Biochemist: Which surface does this 66-residue minibinder cover on its target, an actinomycete deazaflavin-dependent oxidoreductase of the nitroreductase family?

The target sequence is: MRMIDRIMRRAVAAGIGARSTALLETIGRKSGLPRVTPVTNGLDGDVFWLVTEHGHATNYVRNLQADPKVRVKVSGRWRPGVARIVDEDPEIVMNRISTANPRARANVAIVRRTGTEHLVIRIDLT

The starting binder is: LEYMKSLLRKSLTASAEEKKRLHKEMVHIAATEQLSDEEQIVFELFMGVMRLWRIANGIKEFGDPE

Modelled complex:
Amino acid sequence: MRMIDRIMRRAVAAGIGARSTALLETIGRKSGLPRVTPVTNGLDGDVFWLVTEHGHATNYVRNLQADPKVRVKVSGRWRPGVARIVDEDPEIVMNRISTANPRARANVAIVRRTGTEHLVIRIDLT
Amino acid sequence: LEYMKSLLRKSLTASAEEKKRLHKEMVHIAATEQLSDEEQIVFELFMGVMRLWRIANGIKEFGDPE
């Protein structure tokens, strides 16, 4: 479709969308196999912040609760980390993600509007 | 790049099961390759389209086995 090509050229020219998404690898709690989930890029220094849309209804949240050793692909490389659900205000963390990575603002806005369970996940990258 | 664009094009009219398959393929590419800036934008457009479709259909995630 030619329309998709036009939209992509405009987005590339404007720098829109680049680096707004990262990948989270968790270990399947039953299978033991790696599972990769696209997530909003919440990198801030050596900490990667996530606010979930659907919390415990999703496999990746359940997986990281069972085994907190995860990896995150951000800026073109995989980094290991330790994930935990923390008791921080999801609104404050969503704003932190948007400030640390302005390109993620659209993704954060969708999480804010559409989520059913906003858990805050802190990943300490190593 | 052109393969990733083809996945996006196919996804627009694909069945729910085919969308799930295409999504898995797109995630695999992003996980295993170094994406150029253009490829990153195609990836993110794809994820956005799939996310909007899931919202419209009340689907919380493309469920993979745990």
């Amino acid at each position: 479709m030619r329309m998709i090509d036009r939209i992509m050229r405009r987005a590339v020219a404007a720098g829109i969308g680049a680096r707004s998404t990262a990948l989270l690898e968790t270990i399947g709690r039953k299978s033991g196999l790696p599972r990769v989930t696209p997530v909003t890029n919440g990198l801030d220094g050596d900490v990667f912040w996530l606010v979930t849309e659907h919390g415990h209804a999703t496999n990746y949240v359940r997986n990281l609760q069972a085994d907190p050793k995860v990896r995150v692909k951000v800026s073109g490389r995989w980094r290991p980390g330790v994930a935990r659900i923390v008791d921080e205000d999801p609104e404050i963390v969503m704003n932190r993600i948007s400030t640390a990575n302005p390109r993620a603002r659209a993704n954060v806005a969708i999480v804010r509007r559409t989520g059913t369970e906003h858990l805050v996940i802190r990943i300490d990258l190593t | 790049l052109e393969y990733m664009k083809s996945l996006l094009r196919k996804s627009l009219t694909a069945s729910a099961e085919e969308k799930k398959r295409l999504h898995k393929e797109m995630v695999h590419i992003a996980a295993t390759e170094q994406l150029s800036d253009e490829e990153q934008i195609v990836f993110e457009l794809f994820m956005g389209v799939m996310r909007l479709w899931r919202i419209a259909n009340g689907i919380k995630e493309f469920g993979d086995p745990e």

Structural biologist: It covers the target's N-terminal helix, the G17 to T21 stretch, strand residues including V36, P38 and K73, and loops around K30 and T58. All structures and binding effects here come from computation, not laboratory measurement. Each step is compared with the reference, the best design so far.

Biochemist: What happens to the binder with K to R at position 5 and E to R at position 61?

Structural biologist: K5, in the first helix, forms a salt bridge with target D5 and rests against M8. Loop residue E61 touches target T58 and hydrogen-bonds to the N59 backbone. The pair is predicted to be tolerated, and the reference stays. R5 loses the salt bridge, while R61 bonds to the target's A57 backbone but nears its like-charged R62. New bonds from binder D64 may compensate.

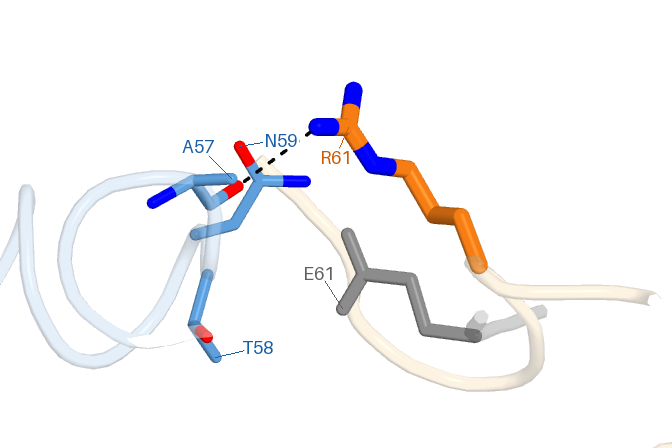
E to R at position 61 near target A57, T58 and N59, with the old side chain gray, the new one orange and the target blue. Throughout, dashed lines are the polar contacts of just the one model drawn; the text goes by what most predictions agree on, which may be fewer bonds.

Biochemist: What about E to D at position 38 and D to N at position 64?

Structural biologist: E38, in the third helix, has no steady target contact, and D64, in the tail, bonds through its backbone to target N59. This design ranks better and becomes the reference. D38 grazes target M8, N64 keeps the backbone bond, and binder I41 and L45 now meet M8. Closer packing against that methionine may explain the gain, though neither substitution can be credited alone.

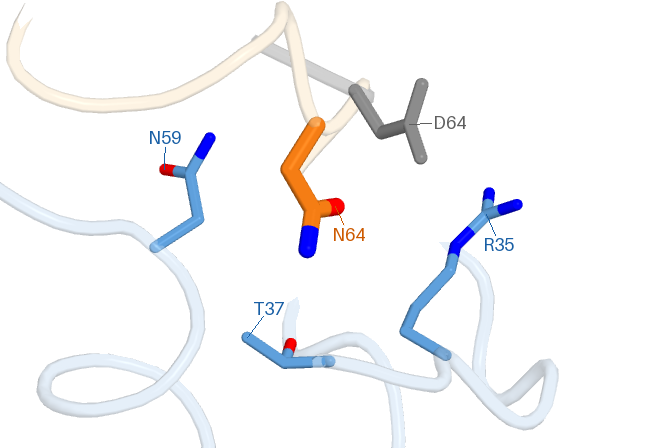
D to N at position 64, with target R35, T37 and N59.

Biochemist: And E to K at position 33 with E to D at position 44?

Structural biologist: Loop residue E33 bonds through its backbone to target K73. E44, in the third helix, lies against target G17 and hydrogen-bonds to the backbone and hydroxyls of S20 and T21. Computed binding is essentially unchanged, so neither is kept. K33 preserves the backbone bond, and D44 bonds to the target backbone from A18 to T21. Either carboxylate seems to suit this row of hydrogen-bond donors.

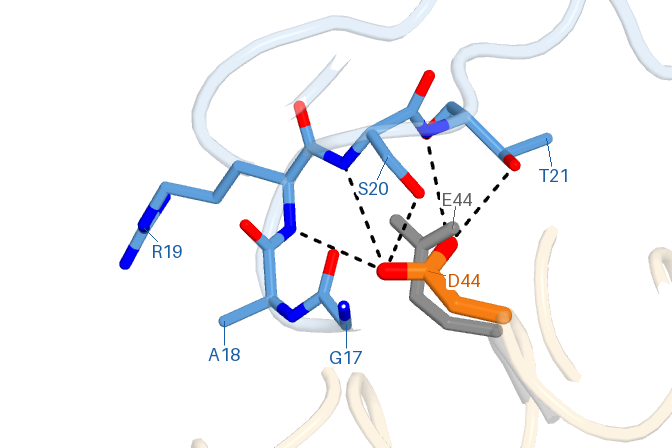
E to D at position 44, beside target G17 through T21.

Biochemist: How do L to I at position 45 and E to D at position 61 fare?

Structural biologist: L45, in the third helix, sits against target I7 and M8, while E61 engages T58 and N59. The substitutions are predicted to be harmless but are not adopted. I45 also reaches target A11, and D61 still bonds to N59, so the chemistry is largely preserved. Binder E66 loses its contacts with target G28 and R29, perhaps offsetting any gain.

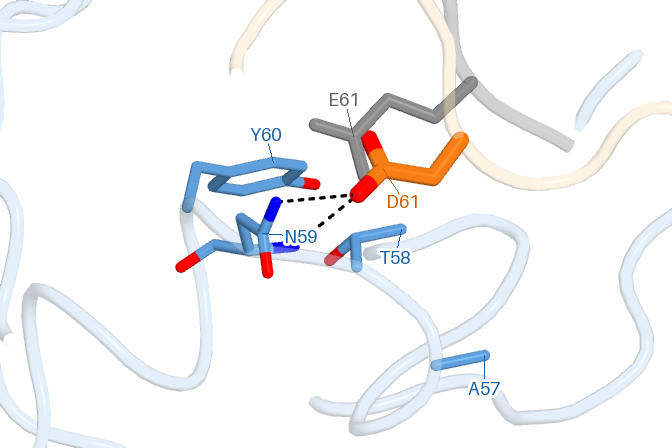
E to D at position 61, beside target A57 through Y60.

Biochemist: What follows from Q to D at position 40 and P to N at position 65?

Structural biologist: Q40, in the third helix, only brushes target G17 and T21, and P65, in the tail, brushes R35 and N59. Predicted affinity increases, and both enter the reference. D40 hydrogen-bonds to the target's R19 backbone, and N65 bonds through its own backbone to R29 and K30. Replacing proline frees a backbone NH and changes the shapes the tail can adopt, which may help, but the two effects cannot be separated.

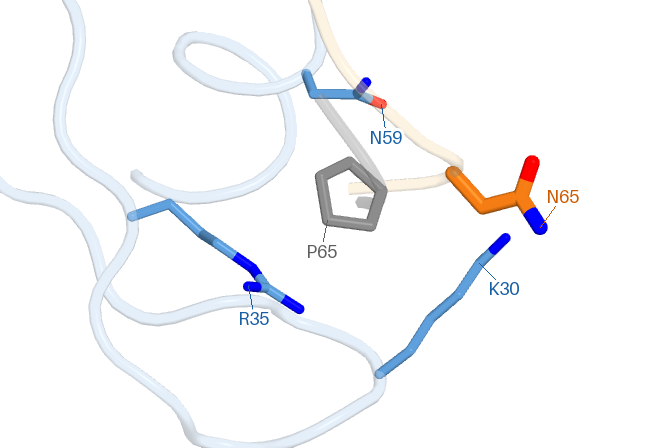
P to N at position 65, with target K30, R35 and N59.

Biochemist: Suppose we take R to E at position 9 and D to E at position 40?

Structural biologist: R9, in the first helix, grazes target M1 and I4, and D40 holds the R19 backbone. The design ranks about the same, leaving the reference in place. E9 forms a salt bridge with target R2, and E40 trades the backbone bond for one with the R19 side chain. Exposed salt bridges compete with water, so they may add little.

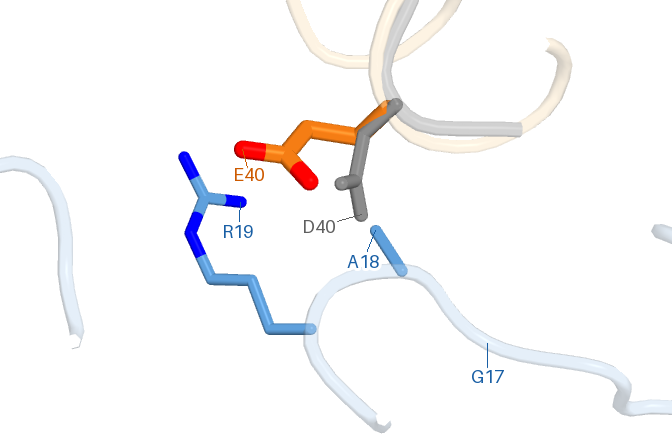
D to E at position 40, near target G17, A18 and R19.

Biochemist: And R to E at position 9 with E to Q at position 33?

Structural biologist: R9 has that light contact with target M1 and I4, and E33 its backbone bond to K73. Predicted affinity holds steady, and neither is retained. E9 again pairs with target R2 without evident benefit. Q33 keeps the backbone bond, as lysine does, suggesting that charge matters little there.

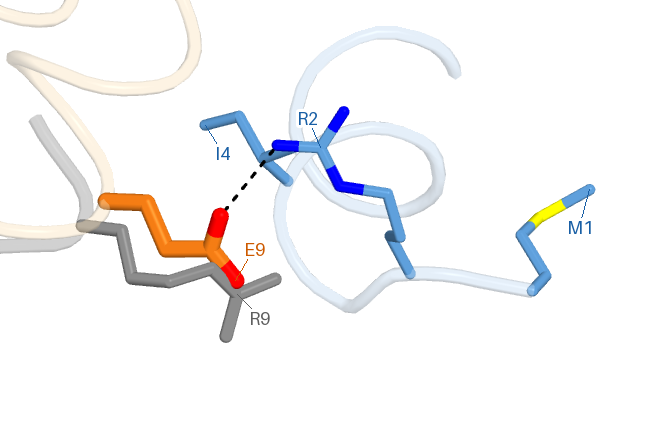
R to E at position 9, with target M1, R2 and I4.

Biochemist: What about E to D at position 2 and E to R at position 61?

Structural biologist: E2, in the first helix, skims target M1. E61 lies against target T58 and N59 and hydrogen-bonds to the latter. Computed binding goes down, so both are dropped. D2 still skims M1, but R61 gives up those contacts for a bond to the target's A57 backbone. That loss is a plausible cause, although R61 is tolerated in the first step, with a different partner substitution and tail.

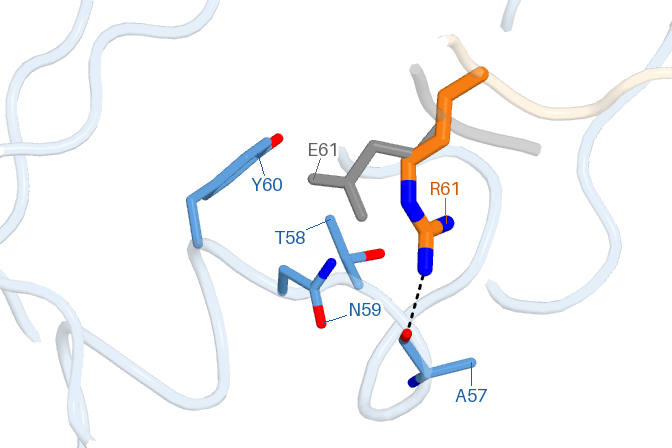
E to R at position 61, beside target A57 through Y60.

Biochemist: How does the binder respond to A to Q at position 31 and E to M at position 33?

Structural biologist: A31, in the second helix, bonds through its backbone to target K73 and W78, and E33 likewise to K73. The design ranks far worse and is discarded. M33 keeps its bond, but Q31 loses those of alanine and leans on target V36. Binder Q34 and D40 also lose their hold on target G76 and R19. I suspect the larger residue at 31 displaces this segment, though methionine may contribute.

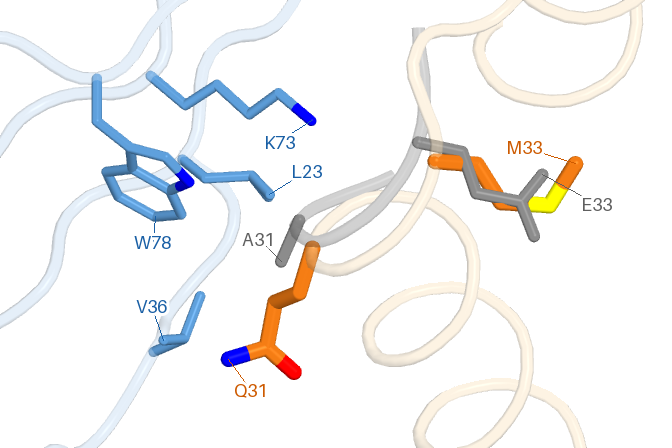
A to Q at position 31 and E to M at position 33, with target L23, V36, K73 and W78.

Biochemist: And I to L at position 55 with K to E at position 60?

Structural biologist: I55, in the third helix, lightly touches target I110 and T114, while loop residue K60 rests on H54. The pair is predicted to be harmful, and the reference stands. Both new residues keep those contacts, but binder E61 loses packing and a backbone bond at target T58 and N59. Reversing the neighboring charge may unsettle the loop.

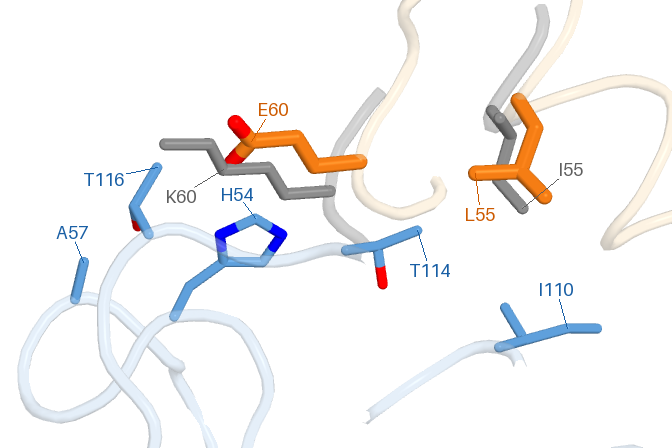
K to E at position 60 and I to L at position 55, with target H54, A57, I110, T114 and T116.

Biochemist: What comes of A to V at position 30 and M to A at position 47?

Structural biologist: A30, in the second helix, bonds through its backbone to target K73, and M47, in the third, covers P38. Computed binding hardly moves, and neither is carried forward. V30 keeps the bond and adds hydrophobic contact with target L23. A47 loses touch with the target, but binder F43 now meets P38, possibly making up for the methionine.

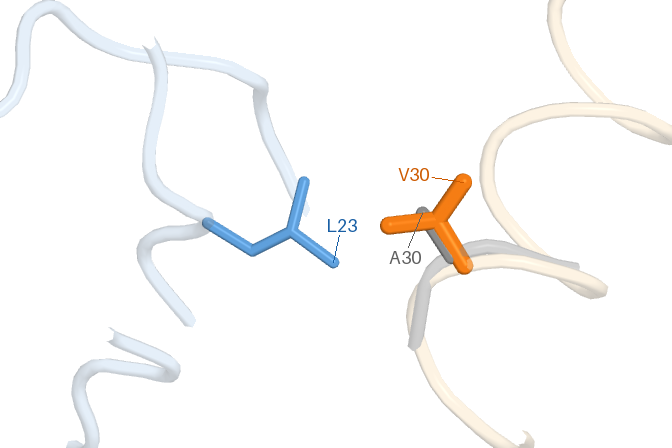
A to V at position 30, next to target L23.

Biochemist: What about R to S at position 51 and E to Q at position 66?

Structural biologist: R51, in the third helix, forms a salt bridge with target E53 and contacts N107 and I110. The terminal E66 hydrogen-bonds along the target's R29 to S31 loop and forms a salt bridge with R35. Predicted affinity decreases, so the reference is unchanged. S51 only grazes I110, though binder R54 takes over the E53 bridge. Q66 loses R35 and much of the loop bonding, probably because a neutral amide suits this basic pocket less well.

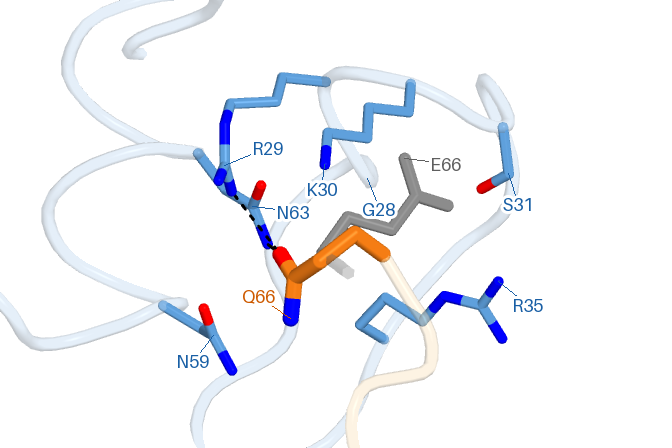
E to Q at position 66, with target G28 through S31, R35, N59 and N63.

Biochemist: And E to H at position 44 with E to S at position 61?

Structural biologist: E44 grips target S20 and T21, and E61 holds T58 and N59. This combination is predicted to be damaging and is set aside. H44 still bonds to S20 and T21 but no longer to their backbone, and S61 has no steady contact. Losing either carboxylate could account for the decline.

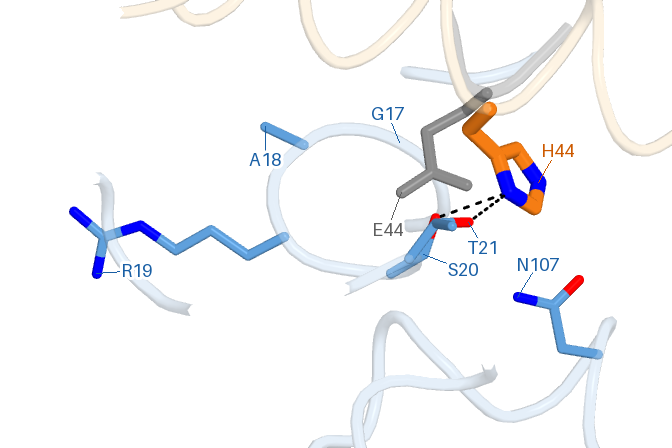
E to H at position 44, with target G17 through T21 and N107.

Biochemist: How about R to F at position 9 and D to Q at position 38?

Structural biologist: R9 brushes target M1 and I4, and D38 now rests against M8. The ranking is about level, so the reference remains. F9 settles against M1 and I4, and Q38 still meets M8. Position 9 seems too peripheral for added hydrophobic contact to count, and 38 apparently needs no charge.

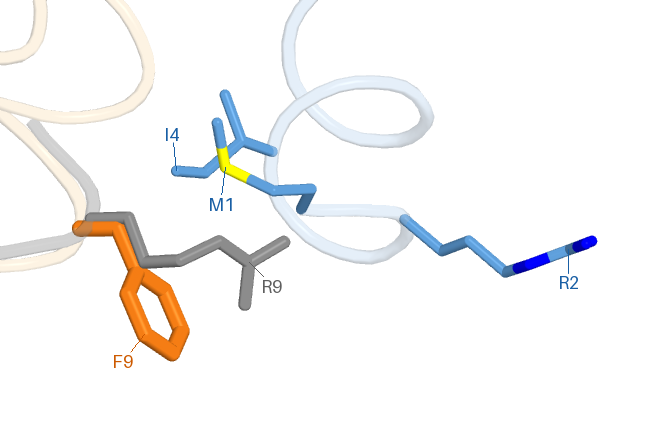
R to F at position 9, with target M1, R2 and I4.

Biochemist: What happens with I to V at position 41 and R to D at position 51?

Structural biologist: I41, in the third helix, skims target M8, A11 and V12, while R51 engages E53, N107 and I110. The pair is predicted to be tolerated, without replacing the reference. V41 lies against M8, and D51 makes no steady contact, but binder R54 again bridges to E53. R51 therefore looks dispensable, which points toward E66 as the cause of the loss when 51 and 66 change together.

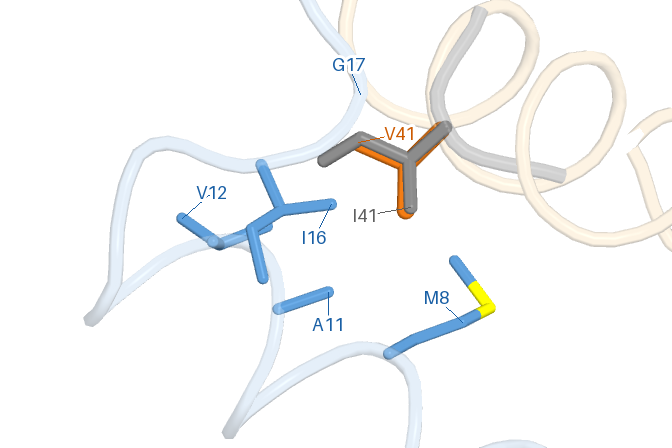
I to V at position 41, with target M8, A11, V12, I16 and G17.

Biochemist: And A to D at position 31 with E to D at position 61?

Structural biologist: A31 has its backbone bonds to target K73 and W78, and E61 its hold on T58 and N59. The design ranks worse and is not kept. D31 touches W78 but loses the bond to it, and D61 merely grazes target A57 through N59. Since D61 is harmless in an earlier setting, suspicion again falls on replacing A31, although both sites lose contacts.

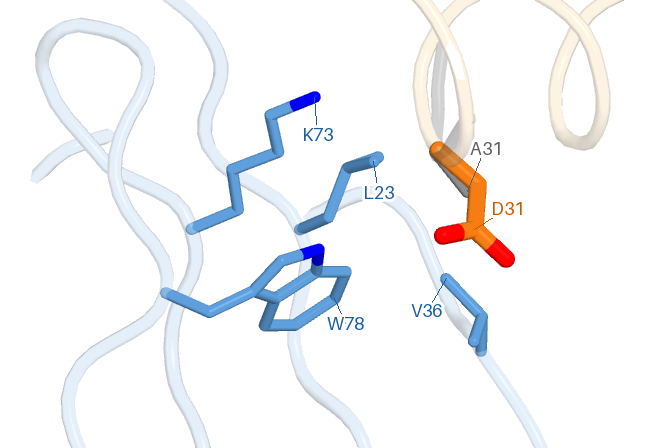
A to D at position 31, with target L23, V36, K73 and W78.

Biochemist: What about A to L at position 30 and E to Q at position 44?

Structural biologist: A30 bonds through its backbone to target K73, and E44 to the backbone and hydroxyls of S20 and T21. Computed binding goes down sharply, and both are rejected. L30 keeps its bond and touches target L23, much like valine. Q44, like histidine, loses the bonds to the target backbone. The missing carboxylate is the likelier cause, though leucine's bulk may contribute.

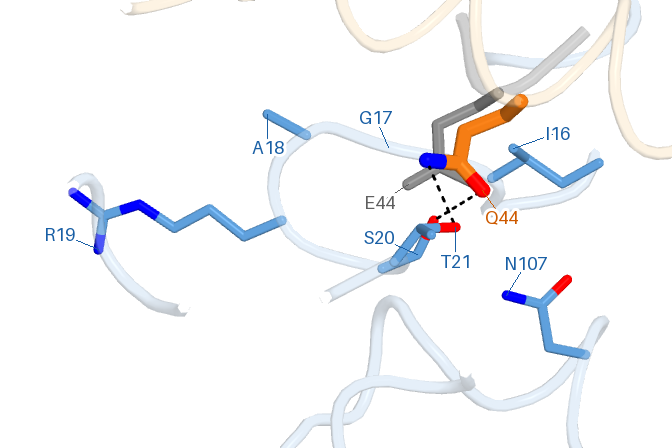
E to Q at position 44, with target I16 through T21 and N107.

Biochemist: And V to I at position 42 with N to E at position 64?

Structural biologist: V42, in the third helix, sits against target M8, and N64 lightly touches N59. Predicted affinity decreases, so neither is adopted. I42 still meets M8, while E64 touches target R35 and bonds through its backbone to N59. Binder E66 loses packing against R35, and N65 its bond to target K30. E64 may compete for that arginine, though the isoleucine cannot be cleared.

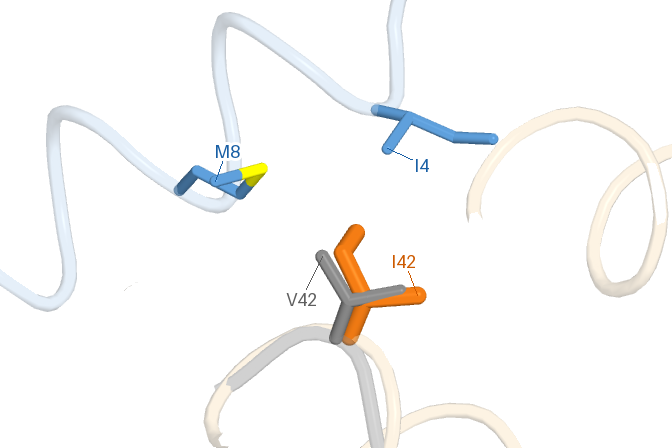
V to I at position 42, with target I4 and M8.

Biochemist: Which design is best overall?

Structural biologist: The one carrying E to D at position 38, Q to D at position 40, D to N at position 64 and P to N at position 65. It ranks far better than the start, with a confidently predicted interface.

Its sequence is: LEYMKSLLRKSLTASAEEKKRLHKEMVHIAATEQLSDDEDIVFELFMGVMRLWRIANGIKEFGNNE

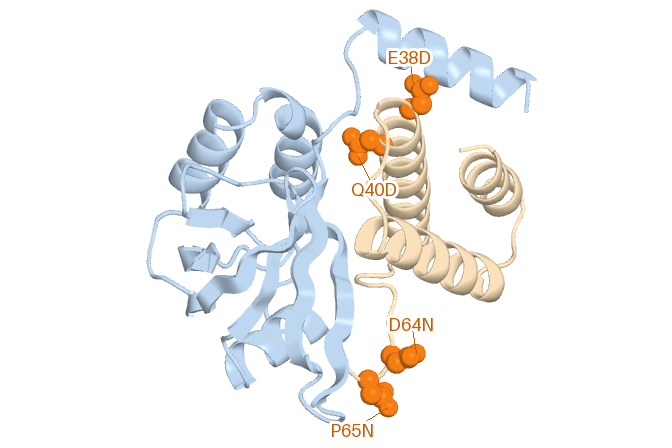
The final complex, with the target pale blue, the binder pale orange and side chains that differ from the start as orange spheres.

Biochemist: What does this target want from a binder?

Structural biologist: With the caveat that every substitution comes paired, the predictions favor carboxylates facing the target's backbone donors: glutamate or aspartate at binder position 44 for S20 and T21, and glutamate at 66 for the R29 to S31 loop and R35. They also favor an acid at 40 near target R19, glutamate at 61 against N59, and asparagines at 64 and 65. Hydrophobic residues at binder positions 42 and 45 cover the target's M8 patch, and alanine at 31 preserves the backbone bonds to K73 and W78.

Binder positions 9 and 51 look permissive, and 33 accepts lysine or glutamine. The predictions argue against enlarging A31 or neutralizing E44 or E66 and, less firmly, against acids at 60 or 64.